# Mutating a minibinder against ribonuclease P protein

The target is the ribonuclease P protein component from an unclassified Desulfuromonas.

Target sequence: MSLFRSYRFPPVNRLRHRWEFMLVRENGIVFRTKYFIVYQASNDKKLKRLGITASRKIGNAVLRNHIKRLIRQFFRLNFDKLPASVDISIICKRGAASLTYAQVSSELSFLVKGNENK

Starting binder: QELSLEDFLDVLVAVGAVLAGEADEDQDVEASPETILRAMRRFGPELRRRFGPSYDRARARFRA

Structure prediction before any mutation:
Amino acid sequence: MSLFRSYRFPPVNRLRHRWEFMLVRENGIVFRTKYFIVYQASNDKKLKRLGITASRKIGNAVLRNHIKRLIRQFFRLNFDKLPASVDISIICKRGAASLTYAQVSSELSFLVKGNENK
Amino acid sequence: QELSLEDFLDVLVAVGAVLAGEADEDQDVEASPETILRAMRRFGPELRRRFGPSYDRARARFRA
């Protein structure tokens, strides 16, 4: 009970129904890793927002919730290092549901290491 | 940026699920032909313009 609010991913930092605009917007950048397709686009809202897509092809509900939790943890733990006004949409590919946090962190580290400059 | 056919189909599934209003806080999506076709019907021109040959390959896969 005492931890339920500190572990929840705040709604204001969630991309729910807005990421359809990301996918067709010309200012978004597509990145690919072995296990993810990542869309990144600046916004004008001074918010850092995350959306996650996990289809049934990557695993059952337990496995899908597992990878979503790890991705949210990466976002939360690295929040200050992300660009100040960014929308991020992550699409899980085959194999993603079996990743450890260390593997997720390695796969997504490009978001926080020179993400504006490659 | 070019996507493989498999990767682009995952993009189409994501778009189609959002269009259907099926996205929720867990964002579990059905990777069905109908989900993919929904994306193509609503955003075909935009997706083709942005992804070019990847879109054309995916469209050919889902034609009768």

All structures and binding changes described here are computed predictions, not measurements.

## A23G, L47I and R50L

For the binder in complex with the target, this mutant is predicted to reduce affinity. No reliable placement emerges. Binder Ala23 and Leu47 have no consistent contacts to lose, but Arg50 hydrogen-bonds to the backbone of target Arg25 and Gly28. Leucine cannot do that, making R50L the natural suspect.

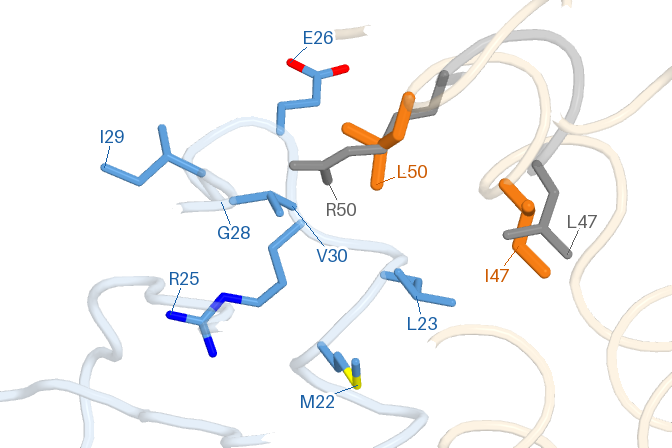
R50L and L47I near target Arg25 and Gly28, with old side chains gray, new ones orange and target residues blue. In every panel, a dashed line is a polar contact in that particular model; a bond that most other predictions lack is treated as absent in the text.

## E30W, F43L and R50D

Once these mutations are introduced, the predicted interaction weakens, and the docking is uncertain. Tryptophan cannot replace binder Glu30's salt bridge to target Arg56, and leucine shrinks the side chain against target Val24. Binder Arg50 goes again, this time for an acid ill-suited to backbone carbonyls. The starting design remains the current lead.

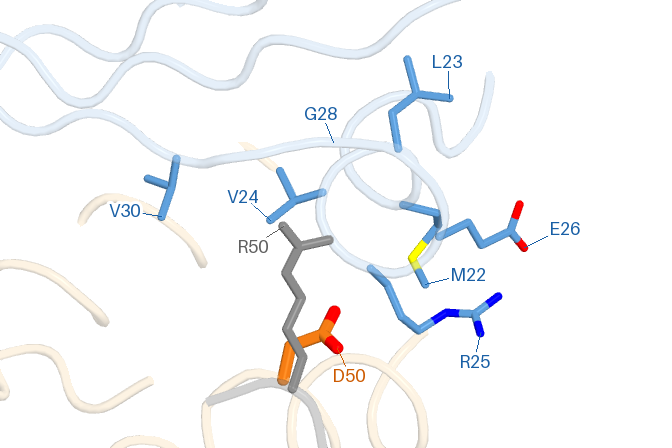
R50D beside target Arg25, Glu26 and Gly28.

## A31D, F43L and F51Y

With these mutations, the binder likely ranks far above the current lead. Binder Phe51 only grazes the target, whereas Tyr51 hydrogen-bonds to target Tyr39 and the Leu23 backbone. In the binder's loop, Asp31 settles against target Ser55 and bonds to the Lys57 backbone, while Leu43 keeps the contact with target Val24. The new polar bonds plausibly explain the gain, though neither mutation is tested alone. All three carry forward.

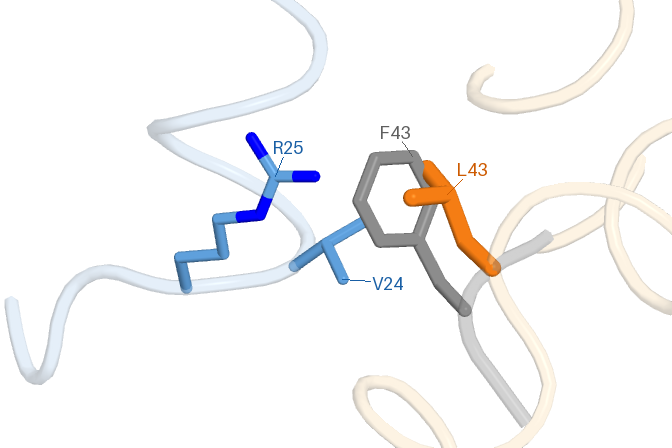
F43L beside target Val24 and Arg25.

## V15I and G44P

With V15I and G44P, the binder's predicted hold loosens greatly, leaving no dependable complex. Binder Val15 rests on target Leu23 and Val24, and isoleucine adds just one carbon. Binder Gly44 makes no steady contact, but it lies within the second helix, which proline could well distort.

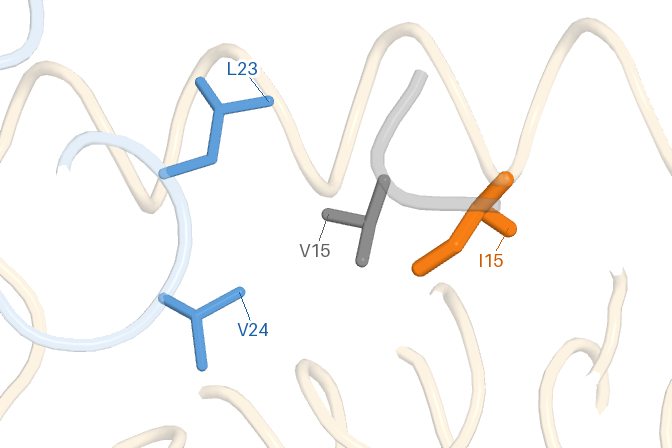
V15I, overlaid on the earlier pose, beside target Leu23 and Val24.

## S4D, V18T and Q27V

These mutations leave a weaker predicted binder, in a shifted pose. Binder Asp4 gains a salt bridge to target Arg32, but Val27 loses the backbone bond Gln27 makes to target Lys68. Binder Thr18 leaves target Trp19 and Glu20 for Arg18, Met22 and a hydrogen bond to Arg25. Meanwhile binder Val15 comes off target Leu23 and Val24, so the polar gains seem not to repay the lost packing.

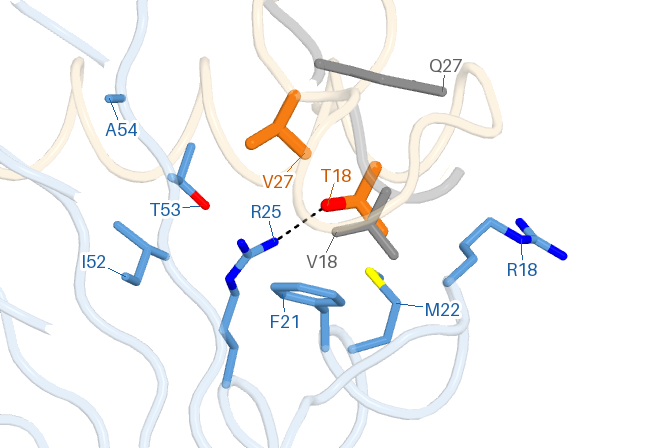
V18T and Q27V with target Arg18, Met22, Arg25 and Ala54.

## V18T and P53S

Should the binder carry V18T and P53S, its affinity is expected to fall. Binder position 53 has no steady contact either way. Thr18 makes the same switch as before, and binder Val15 again loses target Leu23 and Val24. The repetition implicates threonine: it has valine's shape, but its hydroxyl apparently draws the first helix toward different partners.

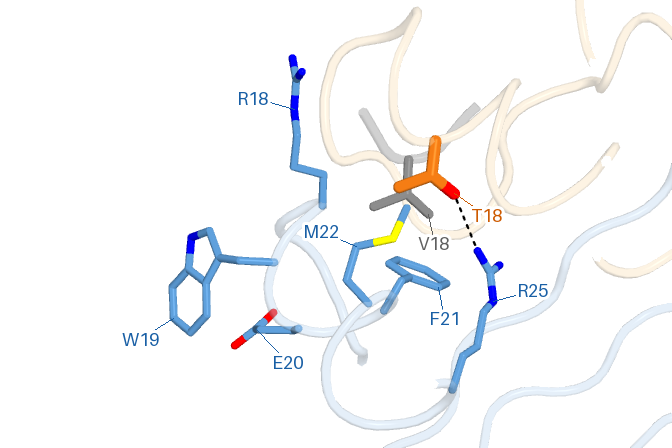
V18T among target Arg18, Trp19, Glu20, Met22 and Arg25.

## Q1I, A14L and V15M

This mutant is predicted to reduce affinity sharply, and it finds no convincing pose. Binder Gln1 is peripheral here, but Ala14 sits against target Thr53 and Ile91, and Val15 against Leu23 and Val24. Enlarging both neighbors probably overfills the space under the first helix.

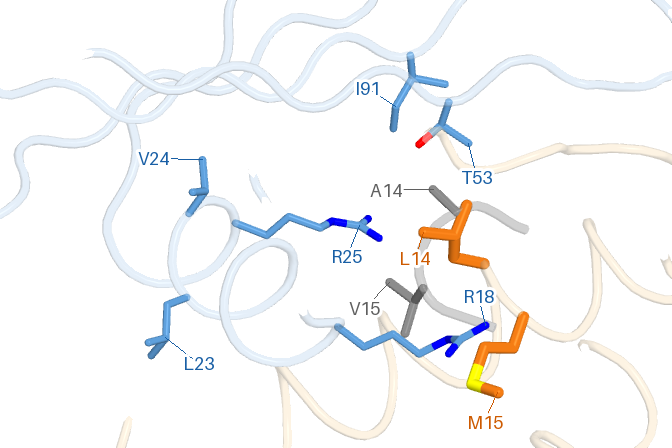
A14L and V15M near target Leu23, Val24, Thr53 and Ile91.

## V15I, D28V and S54L

Once these mutations are introduced, the modelled interaction strengthens. Binder Ile15 keeps target Leu23, though not Val24, and Val28 trades a salt bridge with target Arg64 for packing on Arg56. Binder Leu54 makes no consistent contact. Elsewhere, binder Val11, Leu19 and Leu43 pick up target Ile37, Glu20 and Phe21, respectively, so better overall packing may be responsible. This becomes the current lead, and its tolerance of Ile15 points to proline as the earlier problem.

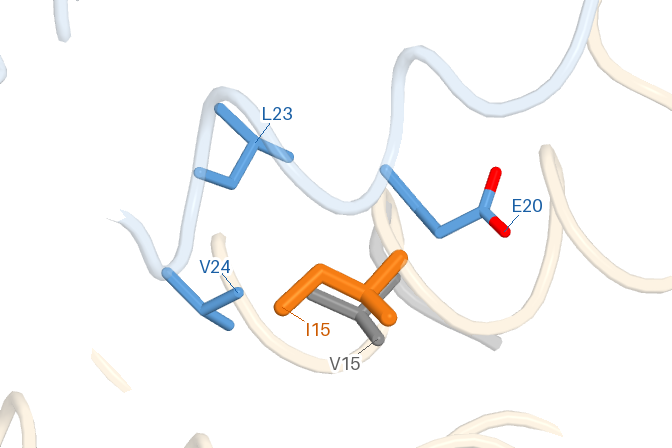
V15I beside target Glu20, Leu23 and Val24.

## S4D and E46A

With S4D and E46A, the binder likely ranks below the current lead. Binder Asp4 only brushes target Arg32, and Ala46 gives up Glu46's packing on target Val24. The pose shifts, taking binder Val18 and Leu19 off target Glu20. The glutamate's carbon chain may help seat the second helix.

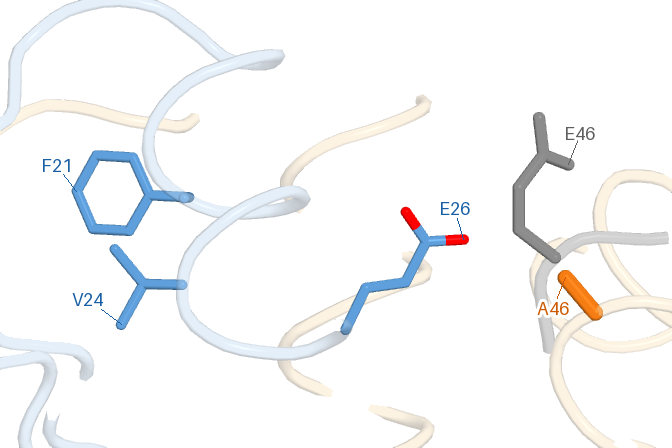
E46A near target Phe21, Val24 and Glu26.

## E2A and L19A

With E2A and L19A, the computed hold on the target loosens greatly. Binder Ala2 preserves the backbone bond to target Arg32, but Ala19 loses Leu19's contact with target Glu20. The binder shifts, with Ile15 leaving target Leu23 and Val18 leaving Trp19 and Glu20. Shortening the leucine is the likelier cause, since it removes hydrophobic bulk from the first helix.

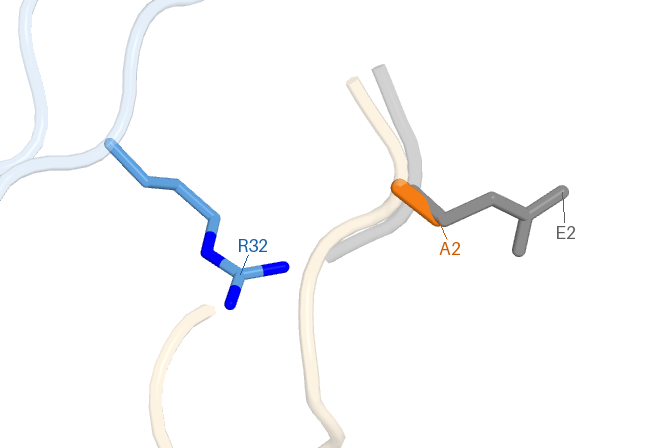
E2A beside target Arg32.

## S4D and D31P

This pair leaves a weaker predicted binder. Binder Asp4 bridges to target Arg32, but Pro31 loses Asp31's contacts with target Ser55 and Lys57. Nearby, binder Val29 loses both its packing on target Ser55 and its backbone pairing with Arg56. Proline's constrained backbone probably reshapes the loop, although Asp4 has now appeared in three weaker mutants and cannot be cleared.

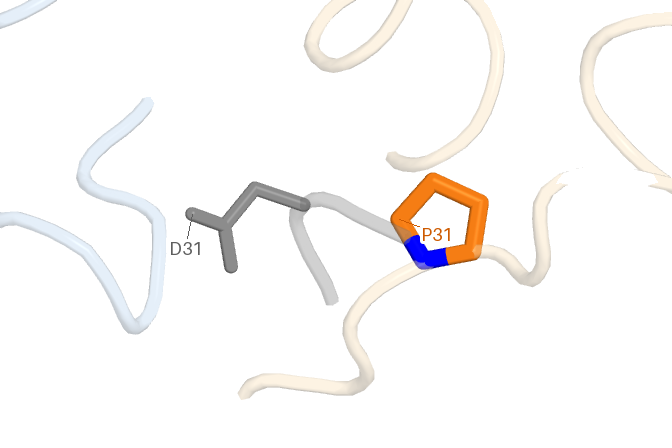
D31P with the old binder overlaid on the new pose, and no target residue close enough to draw.

## D7A, E25D and L43Y

Should the binder carry these mutations, its predicted affinity falls steeply, with no trustworthy placement. Alanine removes binder Asp7's salt bridges to target Arg32 and Lys93. Aspartate keeps binder Glu25's charge but may fall short of target Arg72, and tyrosine brings a hydroxyl where binder Leu43 meets target Glu20 and Phe21. Any of these could contribute.

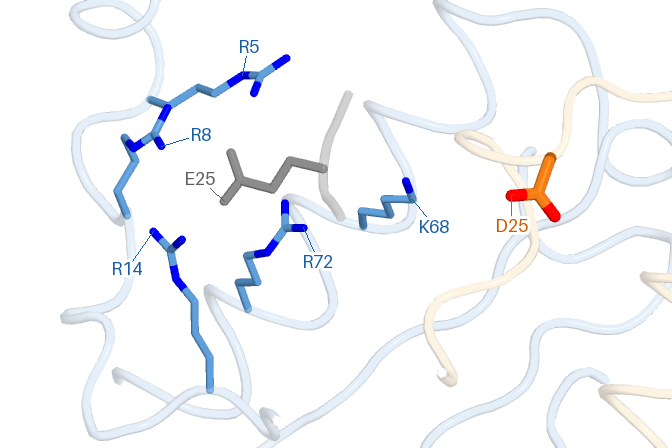
E25D, overlaid on the earlier pose, near target Arg14, Lys68 and Arg72.

## D10W and V29Y

This mutant is predicted to reduce affinity greatly, and its docking is unresolved. Binder Asp10 forms a salt bridge with target Lys57, while Val29 fits against target Ser55 and pairs backbones with Arg56. Large aromatics remove that bridge and probably crowd the closely held loop.

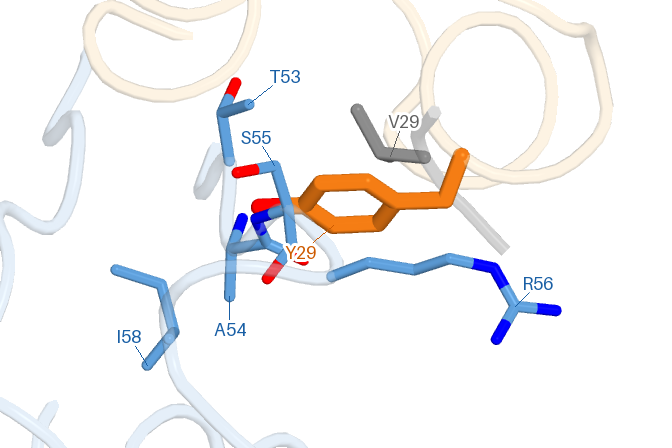
V29Y, overlaid on the earlier pose, beside target Thr53, Ser55 and Arg56.

## V28S and L43F

Once V28S and L43F are introduced, the predicted interaction strengthens. Binder Ser28 contacts target Arg56 as valine does. The restored Phe43 keeps target Glu20 and Phe21 and also covers Val24, while binder Ile15 gains target Val24 and Arg50 bonds to the backbone of target Met22 and Leu23. The larger ring seems to fill this patch better, though serine may help too. This is now the current lead.

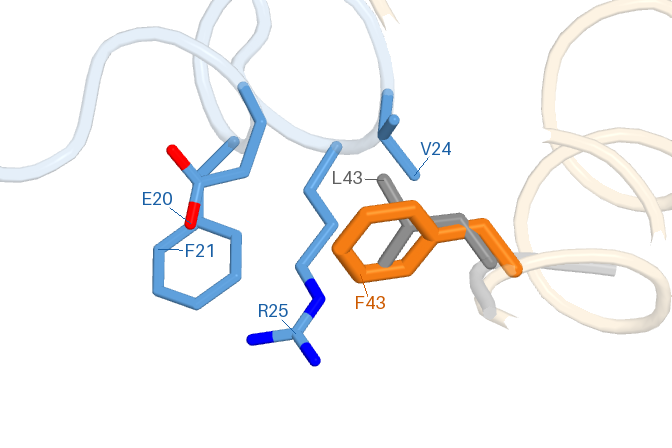
L43F beside target Glu20, Phe21, Val24 and Arg25.

## Q1E, V13A and L47M

With these mutations, the binder likely ranks far below the current lead. Binder Glu1 loses Gln1's hydrogen bond to the target Arg32 backbone, and Ala13 loses a glancing contact with target Ser55. Met47 gains packing on target Val24, but binder Phe43 and Ala23 come off target Phe21 and Trp19, respectively. These modest changes do not readily explain so large a drop.

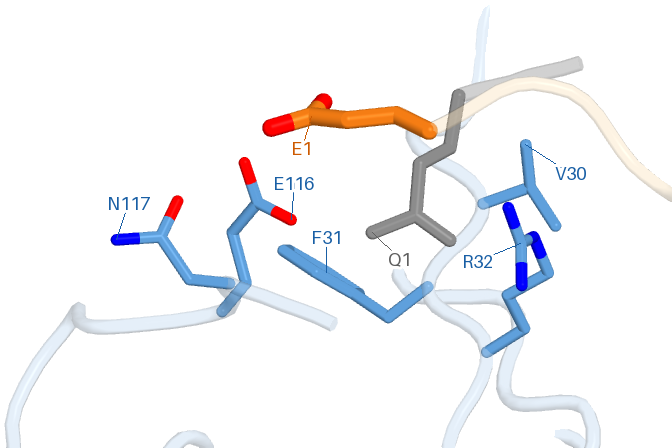
Q1E near target Val30, Phe31 and Arg32.

## I15L, V18A and D24F

With these mutations, the binder's modelled hold loosens. Binder Leu15 keeps target Leu23 and Val24 and adds Glu20, whereas Ala18 retains only Trp19. Binder Phe24 makes no steady contact, and neighboring Glu25 loses its salt bridge to target Arg72. Thinner packing and a disturbed acidic loop could both matter.

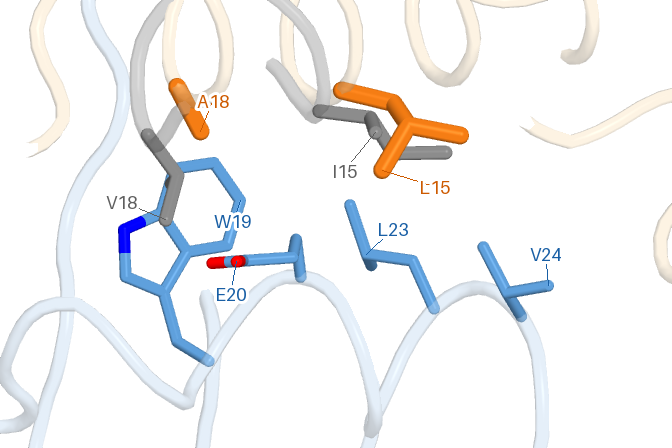
I15L and V18A beside target Trp19, Glu20, Leu23 and Val24.

## What the target wants from a binder

The best design is the V28S and L43F mutant, which has a confidently modelled interface and is predicted to bind far better than the start. Its net mutations are V15I, D28S, A31D, F51Y and S54L.

Final binder: QELSLEDFLDVLVAIGAVLAGEADEDQSVEDSPETILRAMRRFGPELRRRYGPLYDRARARFRA

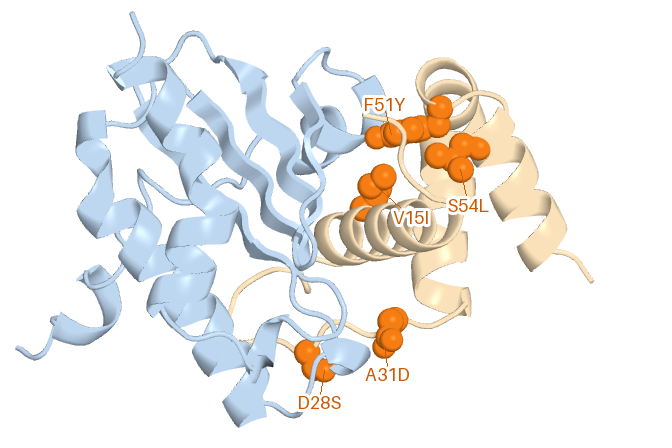
The final complex, with the target pale blue, the binder pale orange and side chains differing from the start as orange spheres.

The predictions favor closely fitted hydrophobic side chains. Binder Val11 and the small Ala14 meet the target's strands around Ile91, while Ile15, Val18, Leu19 and Phe43 cover the target helix from Trp19 to Val24, helped by Glu46. Binder Arg50 and Tyr51 supply hydrogen bond donors to that helix's backbone.

Around this core, the predictions favor acids facing the target's basic residues: binder Asp7 for Arg32 and Lys93, Asp10 for Lys57, Glu25 for Arg14 and Arg72, and Glu30 for Arg56. Binder Val29 and Asp31 hold the loop along target Ser55 to Lys57. Not every salt bridge pays, since position 28 does well without one and mutants with Asp4 never improve.

Because the mutations come in groups, the warnings are inferences. The predictions disfavor proline at binder positions 31 and 44, bulk at 10, 14 and 29, threonine or alanine at 18, alanine at 19 or 46, and replacing Arg50.